Side-chain swaps in an antibody Fv directed at Abyssibacter DOPA 4,5-dioxygenase

An aspartate just beyond the end of a helix marks the site addressed here on DOPA 4,5-dioxygenase from Abyssibacter. The binder, an antibody Fv, covers that helix and the loop that follows. All structures and effects on binding are computed, and none is measured.

Target: MIVQAASHPAWFHLHIYFDAQTQATARQLRQQILMEDWPLAYVGTLIPHAIGPHPRPMFELHAASAHLDAVCARLEARRGPHSVLIHPVQADEYAAHTRDARWLGPALALRLDRL

Starting Fv: VH: QVQLQESGPGLVKPSETLSLTCTVSGGSVSTNKVAWGWIRQPPGKGLEWIGSILHSGSTLYNPSLKSRVTISVDTSKNQFSLKMNSMTAADTAVYYCARFRSVYIGGGLTLLATENTYWGQGTLVTVSS VL: QSALTQPPSVSGAPGQRVAISCTGSSANIIEDSEVHWYQQLPRTAPKLLIYGNNFRASGVPDRFSGSQSGTSASLVITGLQPEDEADYFCQSFDRSLGAIVFGTGTKVTVL

Computed backbone of the complex, before any changes:
Amino acid sequence: MIVQAASHPAWFHLHIYFDAQTQATARQLRQQILMEDWPLAYVGTLIPHAIGPHPRPMFELHAASAHLDAVCARLEARRGPHSVLIHPVQADEYAAHTRDARWLGPALALRLDRL
Amino acid sequence: QVQLQESGPGLVKPSETLSLTCTVSGGSVSTNKVAWGWIRQPPGKGLEWIGSILHSGSTLYNPSLKSRVTISVDTSKNQFSLKMNSMTAADTAVYYCARFRSVYIGGGLTLLATENTYWGQGTLVTVSS
Amino acid sequence: QSALTQPPSVSGAPGQRVAISCTGSSANIIEDSEVHWYQQLPRTAPKLLIYGNNFRASGVPDRFSGSQSGTSASLVITGLQPEDEADYFCQSFDRSLGAIVFGTGTKVTVL
């Protein structure tokens, strides 16, 4: 059996974006994620400003690869107006945020020069 | 359903060590994402968190009590315990054990109440000469 | 050590609305925190009513609700009933201290 040399990331980061008008709904979504004990290793606090490559306020989730589909399905159902960036954790961060990234909802223009 | 029951002496002499045990039934002290806590309430007064221990063995203590408190787990007996040194009359209180959820938020450990938060019935500890 | 501040007492007639505030200093960060509420009847353990700011525990009537805004959280009881006469405590977690913090407690009296 031949095993392809491919990147199979163990971890994914998910970023849920909001703005001043949707901060309350982002907070409510984050509380649902916490209280319903979603299969996540990390739930971030709300970051109320742009930071690094992220052009808008957001909070961050970490999911193991095995749980990614379940987390994404729940987010698709619950995210409302919030765009979600999903990217693998890997050495090539530019590719992680571009070629290898996935979006739920409208994609945002990331600040790629800030990676 | 998880149930918690405190046990230990109801009377402790001043300067001696309080030792209390909480027996867990209907669940395991080793349950992932759980923190096991001790809380006390002096008669007619409010609640004061003493400390908690996670399934990993990591502990968090109330800073005002930390120097005289030790919390431990005995997985073979499905129990966790409180030791508090140098007891005084001010330590007279009802002592509760409780189950909280542990989660990492923003890289920091946080303890939360959830649907699965349970308290023991409490045990009165009187410190008297 | 800091506590979350609550009014010592509130009262209302049956059927009325009462609200209990829970206010933290900057060191007790309510605005980025999850606030929980307990009801305590005499000589009993606290019973969870509200967790995660506004989630109602199983079996808790809809007339209990929680909210959080700024440095304050609130428990509201509508349609006040005689059995609601009890002590009520808020709880939060101070991440800077690594500590659970309870409110000072509020006695609700039904007139």

Numbering is sequential along each chain and follows no antibody scheme. Binder residues are labelled heavy or light, and each design is compared with the parent, the best design up to that point.

The first design combines heavy G106W in CDR-H3 with light N53S in CDR-L2. The glycine makes a backbone hydrogen bond with target Val43, and the asparagine grazes target Gln31. The swaps leave the Fv a far weaker predicted binder. No reliable pose emerges. Tryptophan may crowd the close approach of the two backbones, although its effect cannot be separated from the serine's.

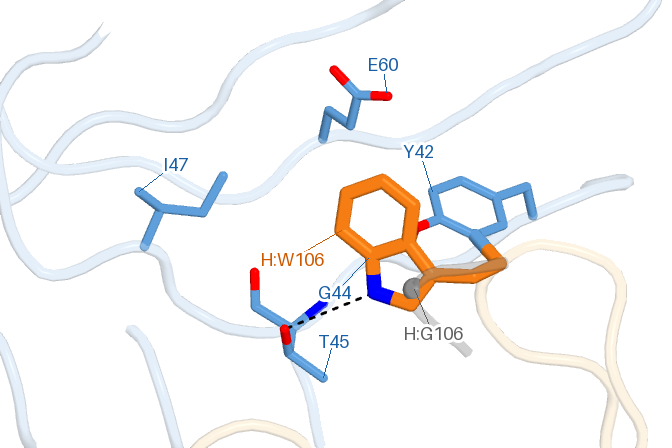
Heavy G106W with target Tyr42, Gly44, Thr45, Ile47 and Glu60; close-ups show the old side chain in gray, the new in orange and target residues in blue. Dashes in these pictures mark polar contacts in a single prediction; the description keeps to bonds found in a majority of the models.

Heavy G107P and E115R both lie in CDR-H3, where the glycine brushes target Tyr42 and the glutamate has no persistent contact. This form is predicted to grip the target more tightly and becomes the parent. The proline still only brushes Tyr42, and the arginine grazes target Met35. Heavy Val103 now rests against target Leu34, while heavy Lys33 loses its salt bridge to target Asp37 and light Glu34 its hydrogen bond to target Gln31. Proline may stiffen the loop, and arginine may suit the acidic target Glu36 and Asp37, but neither swap is tested alone.

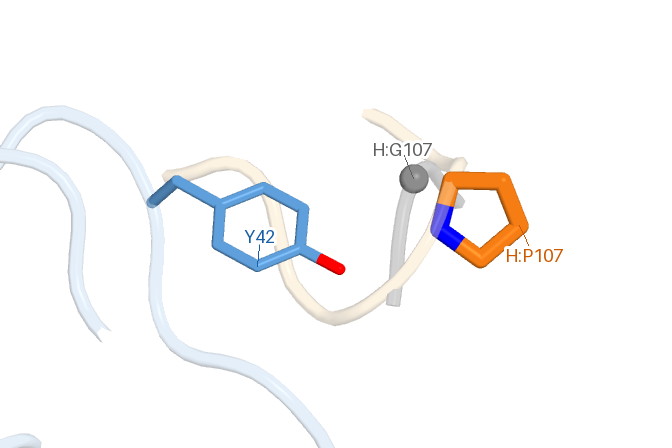
Heavy G107P with target Tyr42.

Heavy G106H replaces the glycine bonded to the backbone of target Val43. The variant loses a great deal of predicted affinity and cannot be placed reliably on the target. Here the swap stands alone, suggesting that the position has no room for a ring.

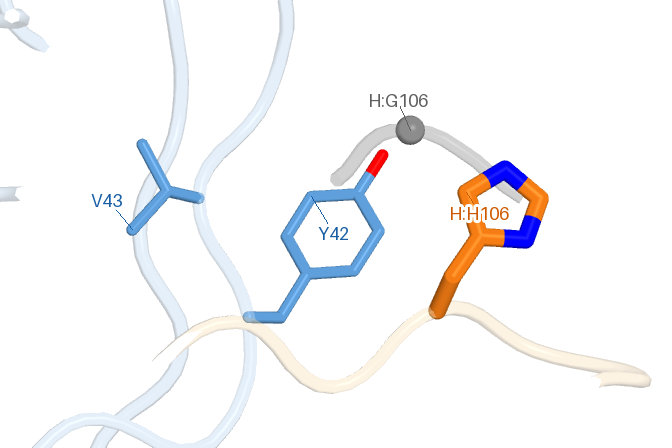
Heavy G106H, laid onto the parent's pose, with target Tyr42 and Val43.

Heavy R101Y is paired with light Y51W. The CDR-H3 arginine forms a salt bridge with target Asp37 and hydrogen bonds to the backbone of target Leu34 and Trp38; the framework tyrosine lies against target Met35. Computed against the parent, the outcome is strongly negative for binding. There is no dependable pose to inspect. Tyrosine probably cannot replace the arginine's charge and hydrogen bonds, and the larger tryptophan may add to the cost.

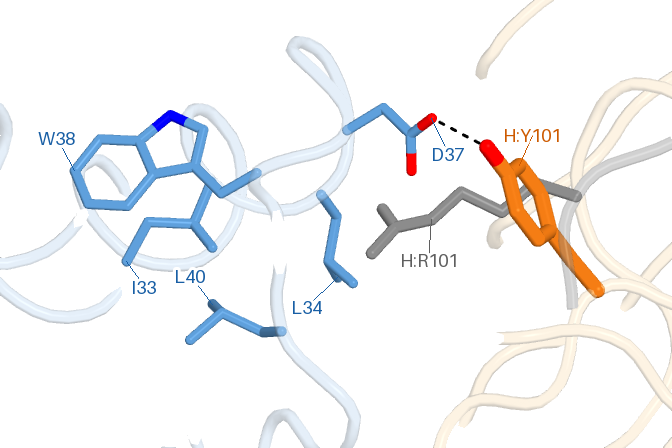
Heavy R101Y with target Ile33, Leu34, Asp37, Trp38 and Leu40.

Heavy G106S and light E34F alter the glycine bonded to target Val43 and a CDR-L1 glutamate salt-bridged to target Arg30. Predicted binding remains comparable, and the parent is kept. The phenylalanine covers target Gln31, Leu34 and Met35, and light Asp32 switches from target Arg27 to Arg30. The serine merely skims target Thr45, and neither it nor heavy Tyr104 bonds to Val43. A gain on the helix may be cancelling a loss along the loop.

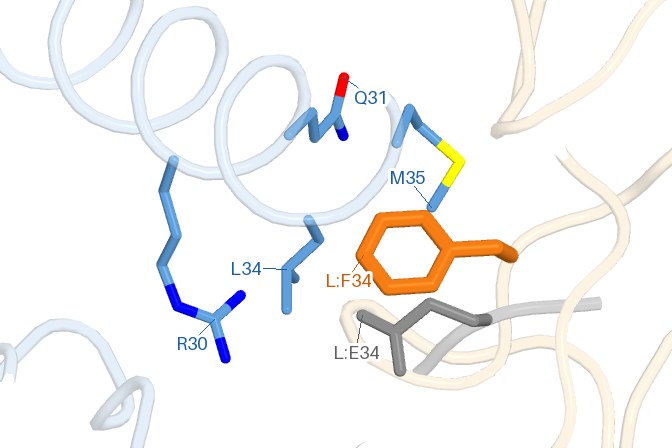
Light E34F with target Arg30, Gln31, Leu34 and Met35.

Heavy V29I changes a CDR-H1 residue with no lasting target contact, while light E31D shortens a glutamate salt-bridged to target Arg27. The swaps spare predicted affinity without raising it, and neither is retained. The aspartate still leans on Arg27 but loses the bridge, and light Asp32 adds a backbone hydrogen bond to target Arg30. The bridge to Arg27 seems to contribute little.

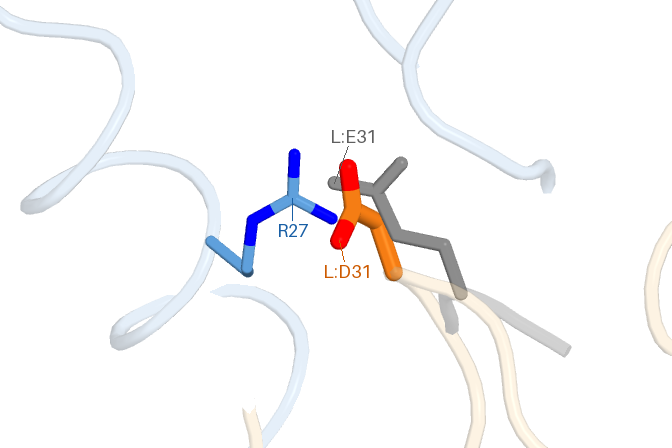
Light E31D with target Arg27.

Light E34F is next made alone, again removing the glutamate paired with target Arg30. It leaves the Fv a stronger predicted binder and is carried forward. The ring settles on target Gln31, Leu34 and Met35. Heavy Arg101 gains a hydrogen bond to the backbone of target Leu40, and heavy Asn116 one to target Asp37, while some contacts with target Arg27 lapse. This largely nonpolar patch of helix appears to suit an aromatic ring better than a charge. The comparison also implies that heavy G106S masked the benefit earlier.

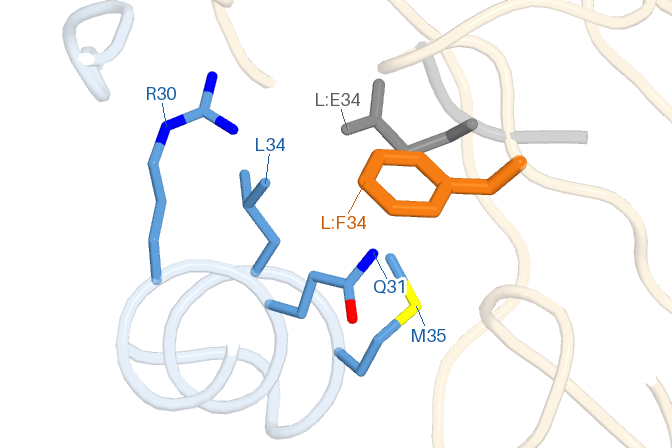
Light E34F with target Arg30, Gln31, Leu34 and Met35.

Heavy V103A trims a CDR-H3 valine that sits against target Leu34. This form is expected to grip less tightly and is set aside. Alanine makes no sustained contact, and heavy Lys33 comes away from target Pro39, Leu40 and Ala41. The valine probably fills a hydrophobic space that alanine leaves open.

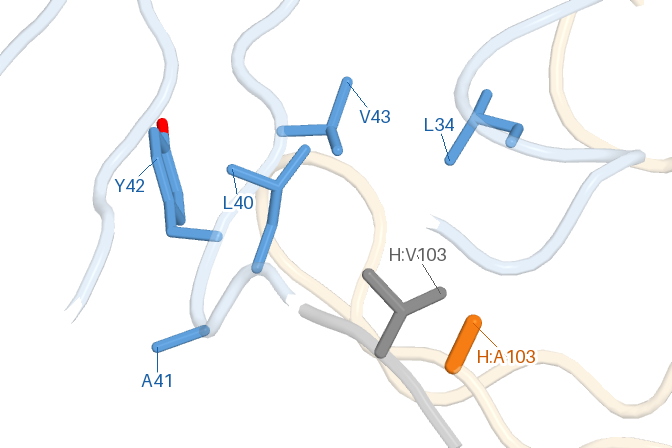
Heavy V103A with target Leu34, Leu40, Ala41, Tyr42 and Val43.

Heavy R101N comes with light G52I. The arginine holds target Asp37 and the backbone of Trp38 and Leu40, while the CDR-L2 glycine just reaches target Met35. The variant loses much predicted affinity and is dropped. Asparagine scarcely meets Asp37, although heavy Lys33 takes over the arginine's polar partners and the isoleucine presses on target Leu34 and Met35. Lysine may be a poor substitute for the broad guanidinium group, or the isoleucine may disturb the fit.

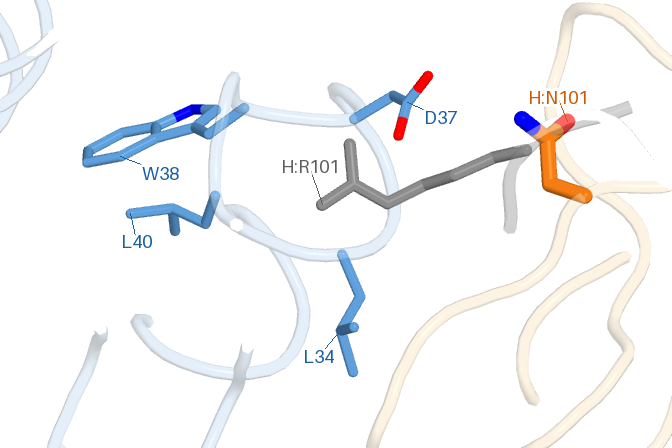
Heavy R101N with target Leu34, Asp37, Trp38 and Leu40.

Light D32E lengthens the CDR-L1 aspartate that now forms a salt bridge with target Arg30. Against the parent, the computed outcome is negative for binding. Despite its equal charge, glutamate only grazes Arg30 and target Thr45, which suggests that the bridge depends on side-chain length.

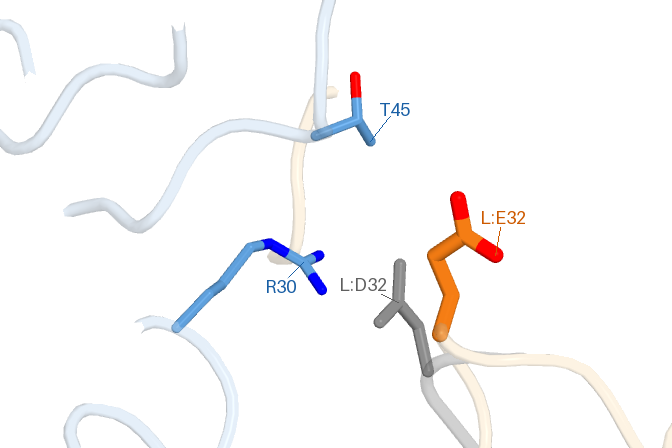
Light D32E with target Arg30 and Thr45.

Light D32N keeps the size of that same partner of target Arg30 but removes its charge. Predicted binding deteriorates, so the aspartate stays. Asparagine makes only glancing contact with Arg30 and target Thr45. Together, the two swaps suggest a need for both negative charge and short reach.

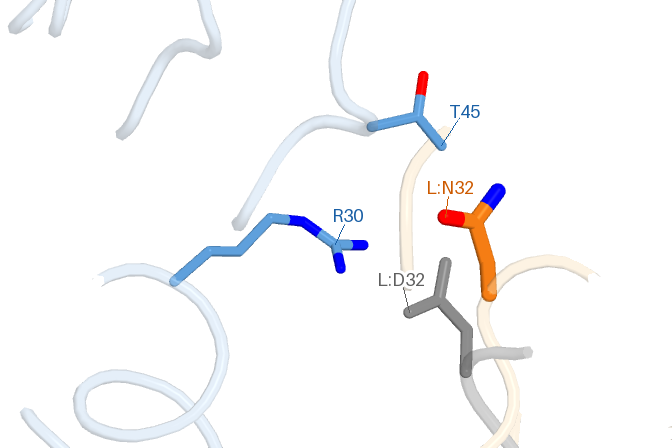
Light D32N with target Arg30 and Thr45.

Heavy K33N replaces a CDR-H1 lysine lying across target Pro39, Leu40 and Ala41. The swap boosts predicted affinity and enters the parent. Asparagine touches only Ala41, while heavy Arg101 gains a hydrogen bond to the backbone of target Ile33. A smaller, uncharged neighbour may let the arginine seat more fully at the helix end.

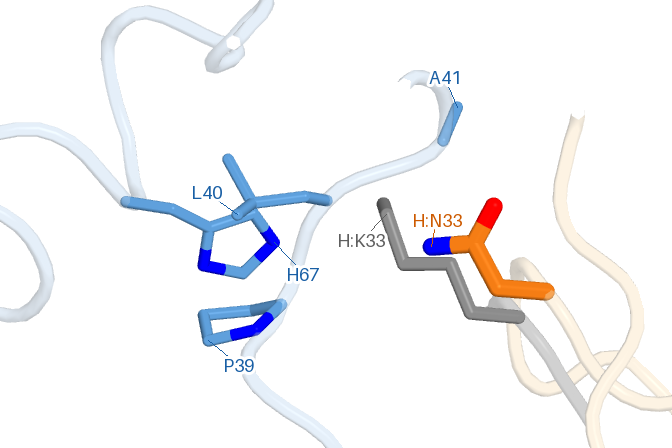
Heavy K33N with target Pro39, Leu40, Ala41 and His67.

Heavy N33L and V103M alter the residues resting on target Ala41 and Leu34, respectively. They leave the Fv a weaker predicted binder and are not kept. Leucine spreads over target Pro39, Leu40 and Ala41, and methionine reaches target Val43 as well as Leu34. However, heavy Arg101 loses its packing against target Asp37 and its bonds to the backbone of target Ile33 and Leu34. Added bulk at either position may displace the arginine.

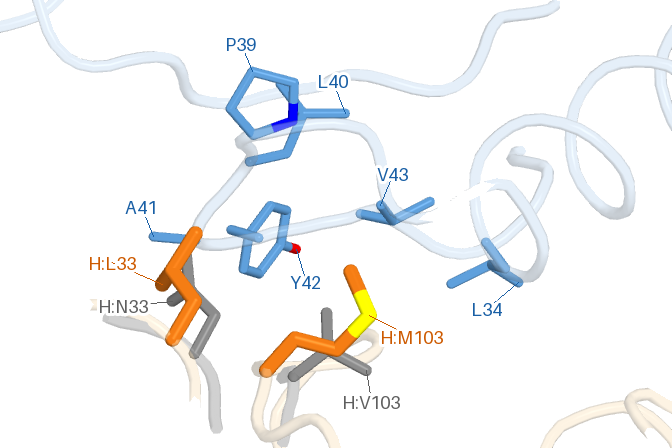
Heavy V103M and N33L with target Leu34, Pro39, Leu40, Ala41, Tyr42 and Val43.

Heavy R101L is combined with heavy Y104N. The arginine engages target Asp37 and the surrounding backbone; the tyrosine lies on target Tyr42 and pairs backbone to backbone with target Ala41 and Val43. This form is modelled to grip far less tightly, and the parent stands. Leucine still touches Asp37 and asparagine Tyr42, but the salt bridge and hydrogen bonds disappear, as do the bonds from heavy Gly106 to Val43 and heavy Thr114 to Asp37. Losing this polar network is the likely cause, with each swap's share unresolved.

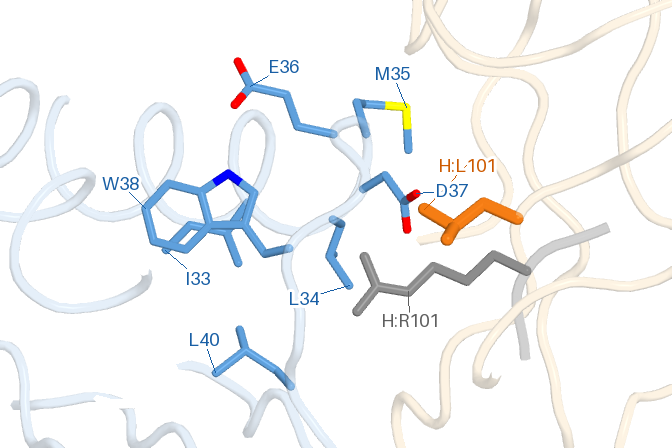
Heavy R101L with target Ile33, Leu34, Met35, Glu36, Asp37, Trp38 and Leu40.

Heavy N32E in CDR-H1 and G108V in CDR-H3 change residues that have no regular target contact. The variant gains predicted affinity and becomes the parent. Glutamate forms a hydrogen bond with target His67, while valine stays off the target. The new bond is a plausible reason, although the valine could also act through loop shape.

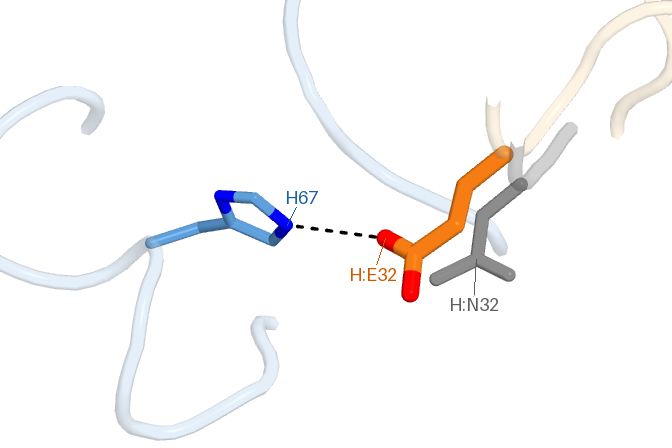
Heavy N32E with target His67.

This last design is the best overall and is predicted to bind far better than the start, with a confidently modelled interface. It carries heavy N32E, K33N, G107P, G108V and E115R, together with light E34F.

Final Fv: VH: QVQLQESGPGLVKPSETLSLTCTVSGGSVSTENVAWGWIRQPPGKGLEWIGSILHSGSTLYNPSLKSRVTISVDTSKNQFSLKMNSMTAADTAVYYCARFRSVYIGPVLTLLATRNTYWGQGTLVTVSS VL: QSALTQPPSVSGAPGQRVAISCTGSSANIIEDSFVHWYQQLPRTAPKLLIYGNNFRASGVPDRFSGSQSGTSASLVITGLQPEDEADYFCQSFDRSLGAIVFGTGTKVTVL

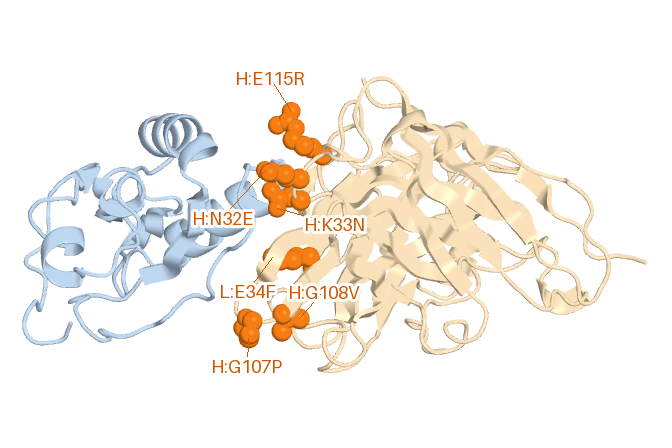
The final complex, with the target in pale blue, the binder in pale orange and side chains that differ from the start as orange spheres.

The predictions favor an arginine at heavy 101, pairing with target Asp37 and bonding to the backbone where the helix ends. Every design lacking it fares far worse, though each also carries a second swap. Around it, they favor a small neutral asparagine at heavy 33 and a valine at heavy 103 against target Leu34. Heavy Tyr104 and Gly106 supply backbone pairing with the target loop at Ala41 and Val43. On the helix, the preference is for aromatic rings over target Met35, with light Phe34 joining light Tyr51 and Phe55, and for an aspartate at light 32 facing target Arg30. Heavy Pro107 with Arg115, and heavy Glu32 with Val108, are supported only as pairs. The predictions argue against a side chain at heavy 106, especially a ring, against a longer or neutral residue at light 32, against trimming heavy 103, and against extra packing that costs heavy Arg101 its hydrogen bonds.